Target, an Hpt domain-containing protein from a Calditrichota bacterium: MGEVLNREELMARVDNDLELLGELIELYREDAPELLEQVRKAIEEHHGPNLKHYAHTLKGAVGNFCAQRAYELAYKLEKAGAENDFSTAAQDYQALVEELQRVEQALDGLASECAAGSSV

Starting nanobody, numbered sequentially along the chain: QVQLQESGGGLVQAGGSLRLSCAASGTFRYILSMGWYRQAPGKERELVASIKSGGTTNYADSVKGRFTISRDNAKNTVYLQMNSLKPEDTAVYYCAVEGIPRGGSGTPDDYWGQGTQVTVSS

Predicted starting complex, target first:
Amino acid sequence: MGEVLNREELMARVDNDLELLGELIELYREDAPELLEQVRKAIEEHHGPNLKHYAHTLKGAVGNFCAQRAYELAYKLEKAGAENDFSTAAQDYQALVEELQRVEQALDGLASECAAGSSV
Amino acid sequence: QVQLQESGGGLVQAGGSLRLSCAASGTFRYILSMGWYRQAPGKERELVASIKSGGTTNYADSVKGRFTISRDNAKNTVYLQMNSLKPEDTAVYYCAVEGIPRGGSGTPDDYWGQGTQVTVSS
Repeated sequence: MGEVLNREELMARVDNDLELLGELIELYREDAPELLEQVRKAIEEHHGPNLKHYAHTLKGAVGNFCAQRAYELAYKLEKAGAENDFSTAAQDYQALVEELQRVEQALDGLASECAAGSSV
Repeated sequence: QVQLQESGGGLVQAGGSLRLSCAASGTFRYILSMGWYRQAPGKERELVASIKSGGTTNYADSVKGRFTISRDNAKNTVYLQMNSLKPEDTAVYYCAVEGIPRGGSGTPDDYWGQGTQVTVSS
């Protein structure tokens, strides 16, 4: 039961630049739903190369927010795709969906801070 | 398409100075950090200096007090002022950018220049 996002590490990564953080949140929200859907489809189809590809991209996206649990779940799915081993993929996908919901809630809080801090 | 163009390298005597510059052609939606790496023959590429979007800098111990990194965000350009140069500074210097290109969506990625040779004679 760790933090959903390592906030201290995240702020160091963006150099306390709230405008940058806000833009990263926007880009994530533009991309993440399709990435997650493609992961789901790859698991349903048992498509190892696609699972590897889309899980890798999602791993990078959540890694940018220092979301350790989401990162680990995406990495597990990436390995499942690379190894063509779908034995736990449905479970891992469901856990990832639940963790991404927690990530989204954390990003809502951060987005509010970015808007307040960068109001012009 | 993103390209990084280094300039300012060359041959200089020990104790001299050079100023490297690196301009990104094309556009970035956002740049998280810019920096300089160097690689001497037979050695691994090493960080020389970096500067983050908020202005925080990081320097290799071997160049602290002699090199200064700066950036011009309006021109997407990073500079490395290299003073009190030593023969051991001889290397190919590479510009590096961590950023998101315009027209792309997704996570930031790393972009590298072609490198510029710096040679310091004794």

All structures and binding effects described here come from computation rather than measurement.

## Variant 1

In the binder's CDR3, E98 and G106 have no steady target contact, and S105 grazes target D31. Does E98D/S105A/G106N send binding up, down, or leave it flat?

Prediction: Up, and all three substitutions carry forward. D98 forms a salt bridge with target R13, while N106 packs against target L27 and D31, hydrogen-bonding to the latter. A105 makes no steady contact. The new polar pairings probably outweigh a lost salt bridge between binder R29 and target E30.

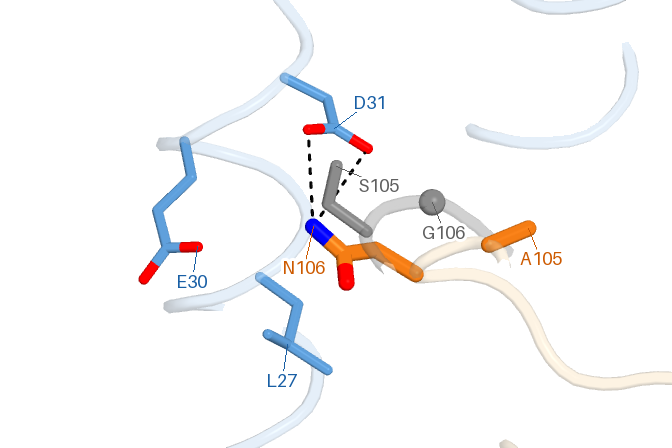
G106N and S105A near target L27, E30 and D31, with old side chains gray, new ones orange and target residues blue. In every panel, a dashed line is a polar contact in that particular model; some don't hold up in repeat predictions, and the text doesn't count them.

## Variant 2

Binder Y30, in CDR1, lies against target L20, E23 and L27 and hydrogen-bonds to E23. Does Y30F improve, impair, or maintain binding?

Prediction: It likely impairs binding. F30 keeps the packing and adds target L24, but lacks the hydroxyl for bonding to E23. That loss may contribute, as may the disappearance of the binder's salt bridge to target R13.

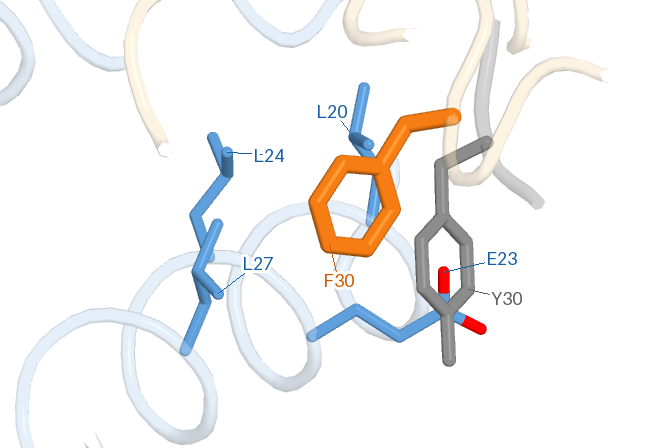
Y30F with target L20, E23, L24 and L27.

## Variant 3

In CDR1, I31 brushes target L20 and L32 rests on target R13; in CDR3, P108 packs against target N64. Does I31M/L32F/P108E enhance affinity over the best design so far?

Prediction: No, affinity is diminished. F32 reaches target R13, L20, L24 and N64, E108 contacts target K59 and Y71, and M31 has no steady partner. The binder shifts, pulling N106 off target L27 and D31, which suggests the new contacts displace useful ones.

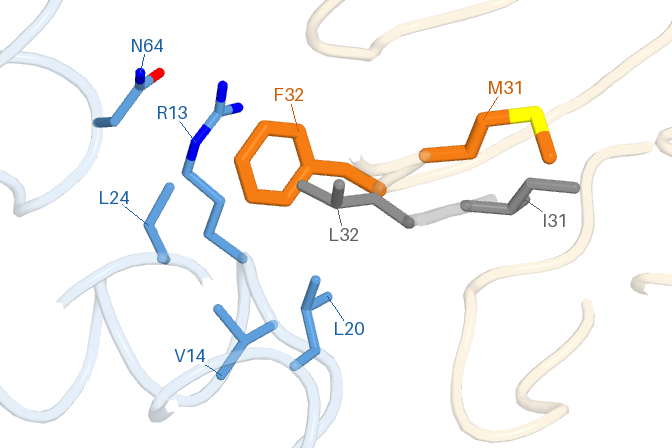
L32F and I31M with target R13, V14, L20, L24 and N64.

## Variant 4

Binder D98 pairs with target R13, P101 has no steady contact, and P108 sits against target N64. Is D98E/P101G/P108A a poorer binder than the best design so far?

Prediction: Yes, a poorer binder. E98 retains the salt bridge, G101 remains uninvolved, and A108 only skims target R13 and N64. Binder Y30 also loses its hydrogen bond. Removing two prolines together may loosen CDR3.

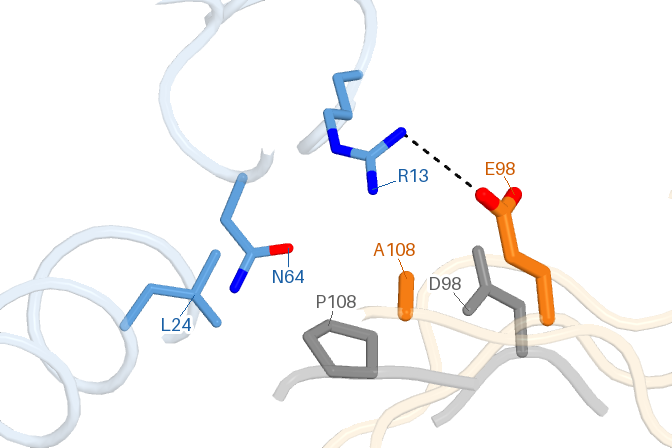
P108A and D98E with target R13, L24 and N64.

## Variant 5

Binder G54, in CDR2, hydrogen-bonds through its backbone to D15 in a target loop. Is G54M expected to bind more strongly?

Prediction: Yes, it appears to, and M54 is kept. The backbone bond survives, and methionine packs against target D15 and D17. Its flexible side chain probably covers surface that glycine leaves bare.

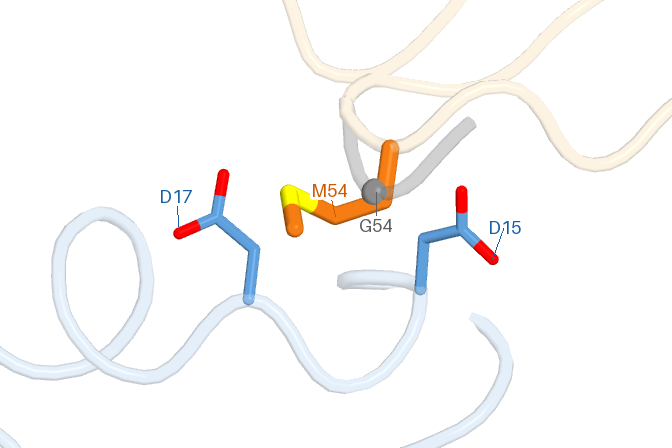
G54M with target D15 and D17.

## Variant 6

Binder M54 now covers target D15 and D17, P101 has no steady partner, and P108 touches target N64. Does M54G/P101G/P108A compromise binding?

Prediction: Yes, severely. No reliable bound arrangement emerges, so contacts cannot explain the result. Plausibly, giving up the methionine's benefit compounds the cost of P101G/P108A, a pair shared with variant 4.

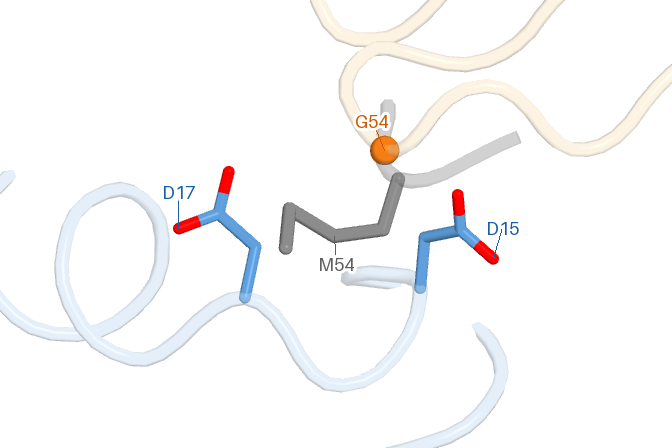
M54G with target D15 and D17.

## Variant 7

Binder R29 grazes target L27, and D98 pairs with target R13. K52, in CDR2, packs against target D15 and hydrogen-bonds to the backbone of target A12. After R29K/K52L/D98S, is binding up, down, or flat?

Prediction: Sharply down, with no dependable model of the complex. Leucine cannot supply lysine's hydrogen bond, nor serine a salt bridge, but the responsible substitution is unknown.

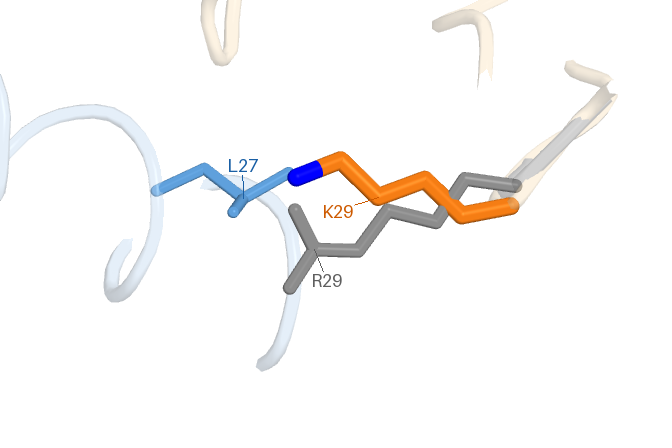
R29K near target L27, with the variant overlaid on the earlier design's pose.

## Variant 8

Binder N106 packs against target L27 and D31 and, in the best design so far, hydrogen-bonds to target E30 and D31. Will N106V improve, impair, or maintain binding?

Prediction: It likely impairs binding greatly. V106 touches target L27 and A61 but makes no hydrogen bonds. With the rest of the loop unchanged, nothing appears to replace the lost polar contacts.

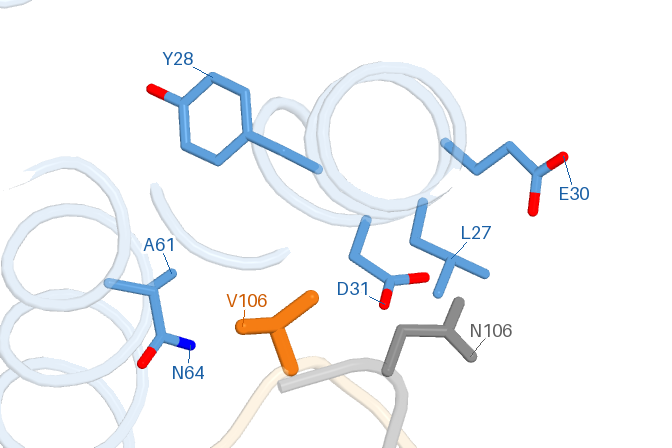
N106V with target L27, Y28, E30, D31, A61 and N64.

## Variant 9

Next to binder N106, with its bonds to target E30 and D31, T107 brushes target G60 and A61, and P108 rests on target N64. Does N106V/T107A/P108A show higher affinity than the best design so far?

Prediction: Yes, affinity is enhanced, and all three substitutions are kept. V106 packs against target D31, A107 settles on target G60, and the backbones of V106 and A108 both hydrogen-bond to target N64.

Since N106V alone is harmful, its neighbors evidently matter. Alanine at 108 offers a backbone NH that proline lacks, and a smaller residue at 107 may let the loop approach the helix. Their individual contributions are not separated.

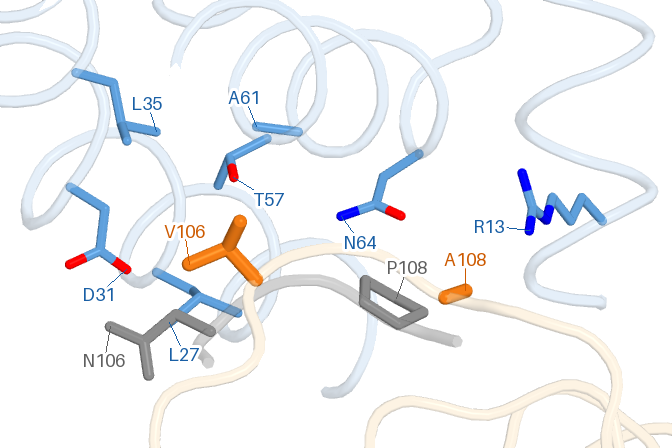
N106V and P108A with target R13, L27, D31, L35, T57, A61 and N64.

## Variant 10

Binder Y30 packs against target L20, E23 and L24 and bonds to E23, while I31 skims L20. V106 contacts target D31 and N64. Is Y30W/I31H/V106I a weaker binder than the best design so far?

Prediction: Yes, much weaker. I106 adds target L27 and A61 and H31 still skims L20, but W30 retains only L20. The reduced contact at position 30 is a plausible cause.

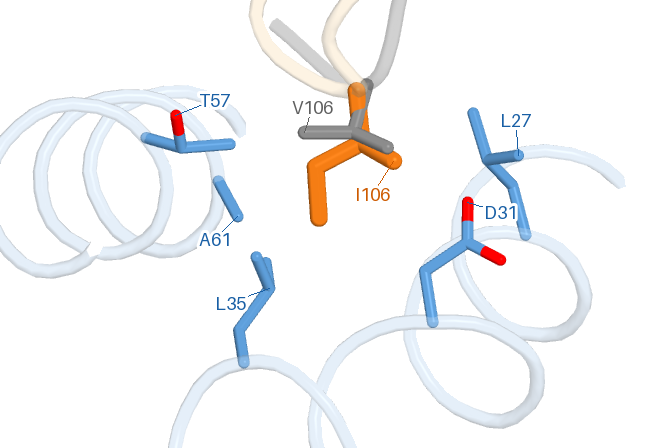
V106I with target L27, D31, L35, T57 and A61.

## Variant 11

In CDR2, S53 hydrogen-bonds to target D17 and the backbone of target V14, and M54 covers target D15 and D17. Binder D98 pairs with target R13. Should S53R/M54T/D98F bind more strongly?

Prediction: No, it appears to bind far more weakly. R53 gains salt bridges to target D17 and E23, T54 bonds to D15, and F98 merely packs against R13. Binder G55 and T56 lose their backbone bonds to D15, so the new charge pairs may come at the expense of CDR2's close fit.

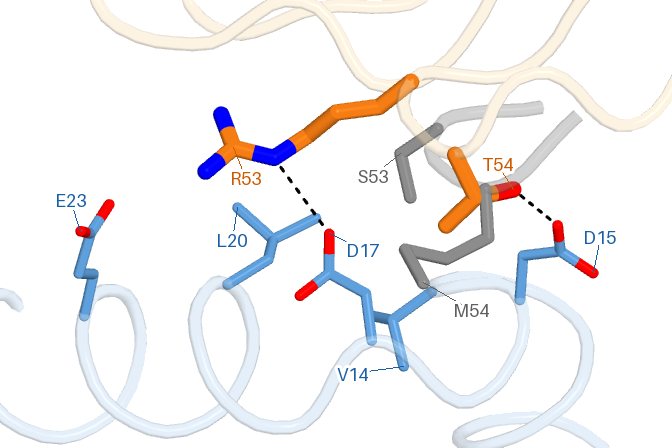
S53R and M54T with target V14, D15, D17, L20 and E23.

## Variant 12

Binder A108 hydrogen-bonds through its backbone to target N64. Is binding compromised by A108G?

Prediction: Yes, badly. G108 makes only faint contact with N64. Glycine still has a backbone NH, so its extra flexibility probably keeps the loop from holding the bonding geometry.

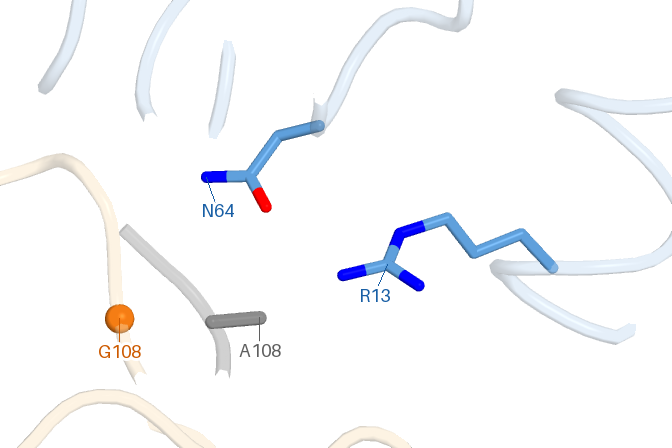
A108G with target R13 and N64.

## Variant 13

Binder Y30 contacts target L20, E23 and L24, T56 in CDR2 bonds to target D15 through backbone and side chain, and V106 meets target D31 and N64. Is binding up, down, or flat with Y30L/T56S/V106T?

Prediction: About flat, so the best design so far stands. L30 preserves the packing and adds target L27 without bonding to E23. S56 keeps a bond to D15, and T106 adds one to the backbone of target T57. Binder R29 gains salt bridges to target E30 and D31 as D98 loses its own. Gains and losses seem to cancel.

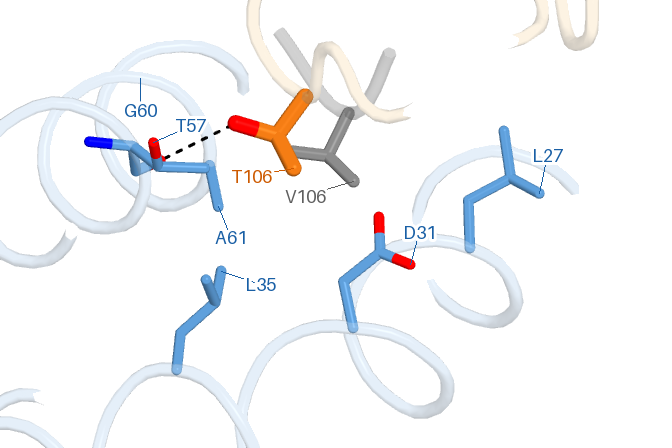
V106T with target L27, D31, L35, T57, G60 and A61.

## Variant 14

Binder Y30 lies against target L20, E23 and L24, K52 engages target A12 and D15, and D98 pairs with target R13. Would Y30K/K52V/D98Y improve, impair, or maintain binding?

Prediction: It likely impairs binding severely, and no trustworthy complex is modelled. A charge placed among leucines and the removal of two charged contact residues are all possible causes.

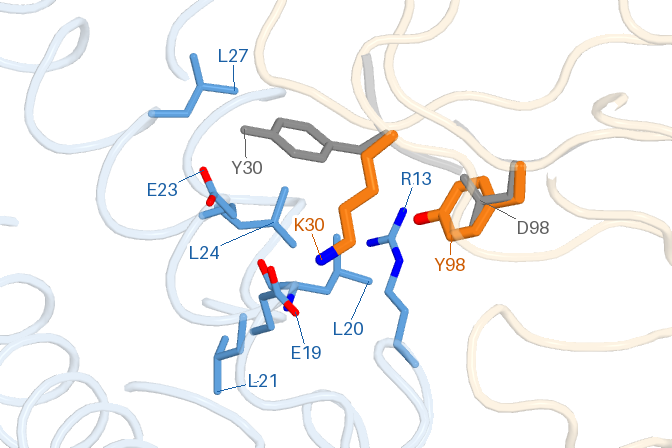
Y30K and D98Y, overlaid on the earlier design's pose, with target R13, E19, L20, L21, E23, L24 and L27.

## Variant 15

Binder Y30 combines packing against target L20, E23 and L24 with a hydrogen bond to E23. Does Y30W alone enhance affinity?

Prediction: No, affinity is greatly diminished. W30 still bonds to E23 and touches L20, trading L24 for target L27. The contacts hardly explain so large a drop, though the bulkier ring may fit poorly, consistent with variant 10.

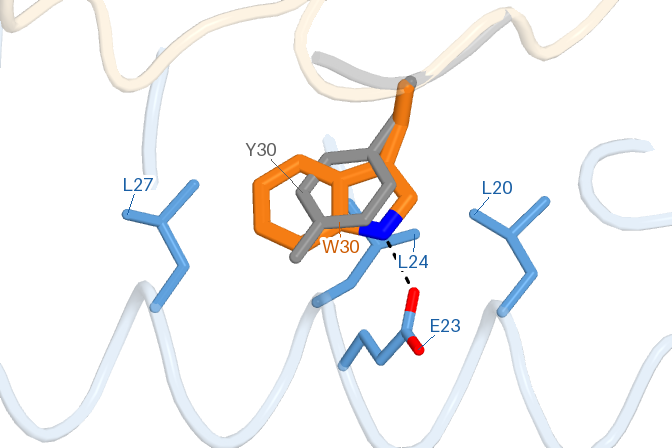
Y30W with target L20, E23, L24 and L27.

## Variant 16

Binder K52 engages target A12 and D15, M54 covers target D15 and D17, and A107 rests on target G60. Is K52G/M54G/A107V a poorer binder than the best design so far?

Prediction: Yes, a poorer binder. G52 loses the bond to A12 and scarcely reaches D15, G54 keeps only its backbone bond, and V107 still touches G60. Stripping side chains from CDR2 probably accounts for the decline, in line with variant 5.

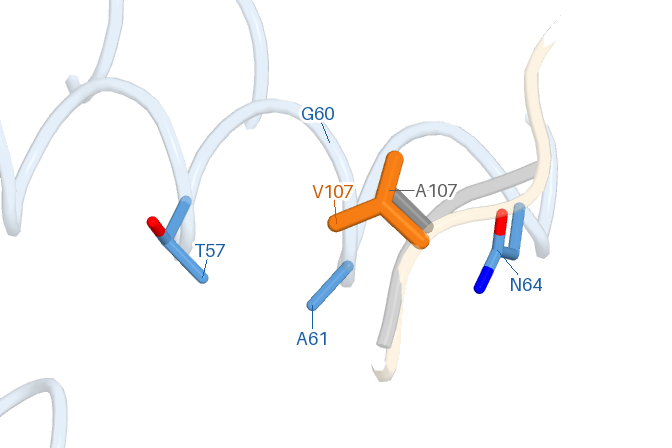
A107V with target T57, G60, A61 and N64.

## The best design overall

Variant 9 carries G54M/E98D/S105A/G106V/T107A/P108A relative to the start. It is predicted to bind far better than the starting nanobody, with a confidently modelled interface.

Its sequence: QVQLQESGGGLVQAGGSLRLSCAASGTFRYILSMGWYRQAPGKERELVASIKSMGTTNYADSVKGRFTISRDNAKNTVYLQMNSLKPEDTAVYYCAVDGIPRGGAVAADDYWGQGTQVTVSS

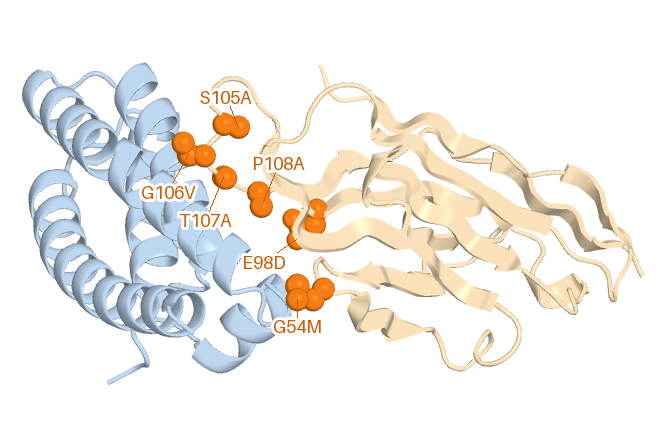
The final complex, with the target pale blue, the binder pale orange and side chains that differ from the start as orange spheres.

## What this target wants from a binder

Around the target's D15–D17 loop, the predictions favor a close-fitting CDR2: K52 and S53 bonding to the target backbone, methionine at 54 for packing, and positions 54–56 hydrogen-bonding to D15. Every variant replacing K52 or S53 fares worse, though always alongside other substitutions.

The target's L20, L24 and L27 call for nonpolar surface, supplied by binder Y30 and I100. Tyrosine also bonds to target E23 and is preferred to phenylalanine and especially tryptophan; leucine is tolerated in one combination. Target R13 pairs with binder D98 and packs against L32, although the salt bridge is not indispensable.

Near target G60 and N64, the predictions favor V106, A107 and A108 together, a compact stretch whose backbone bonds to N64. They argue against glycine at 108, against valine at 106 while T107 and P108 remain, and against larger side chains that add contacts while dislodging existing ones.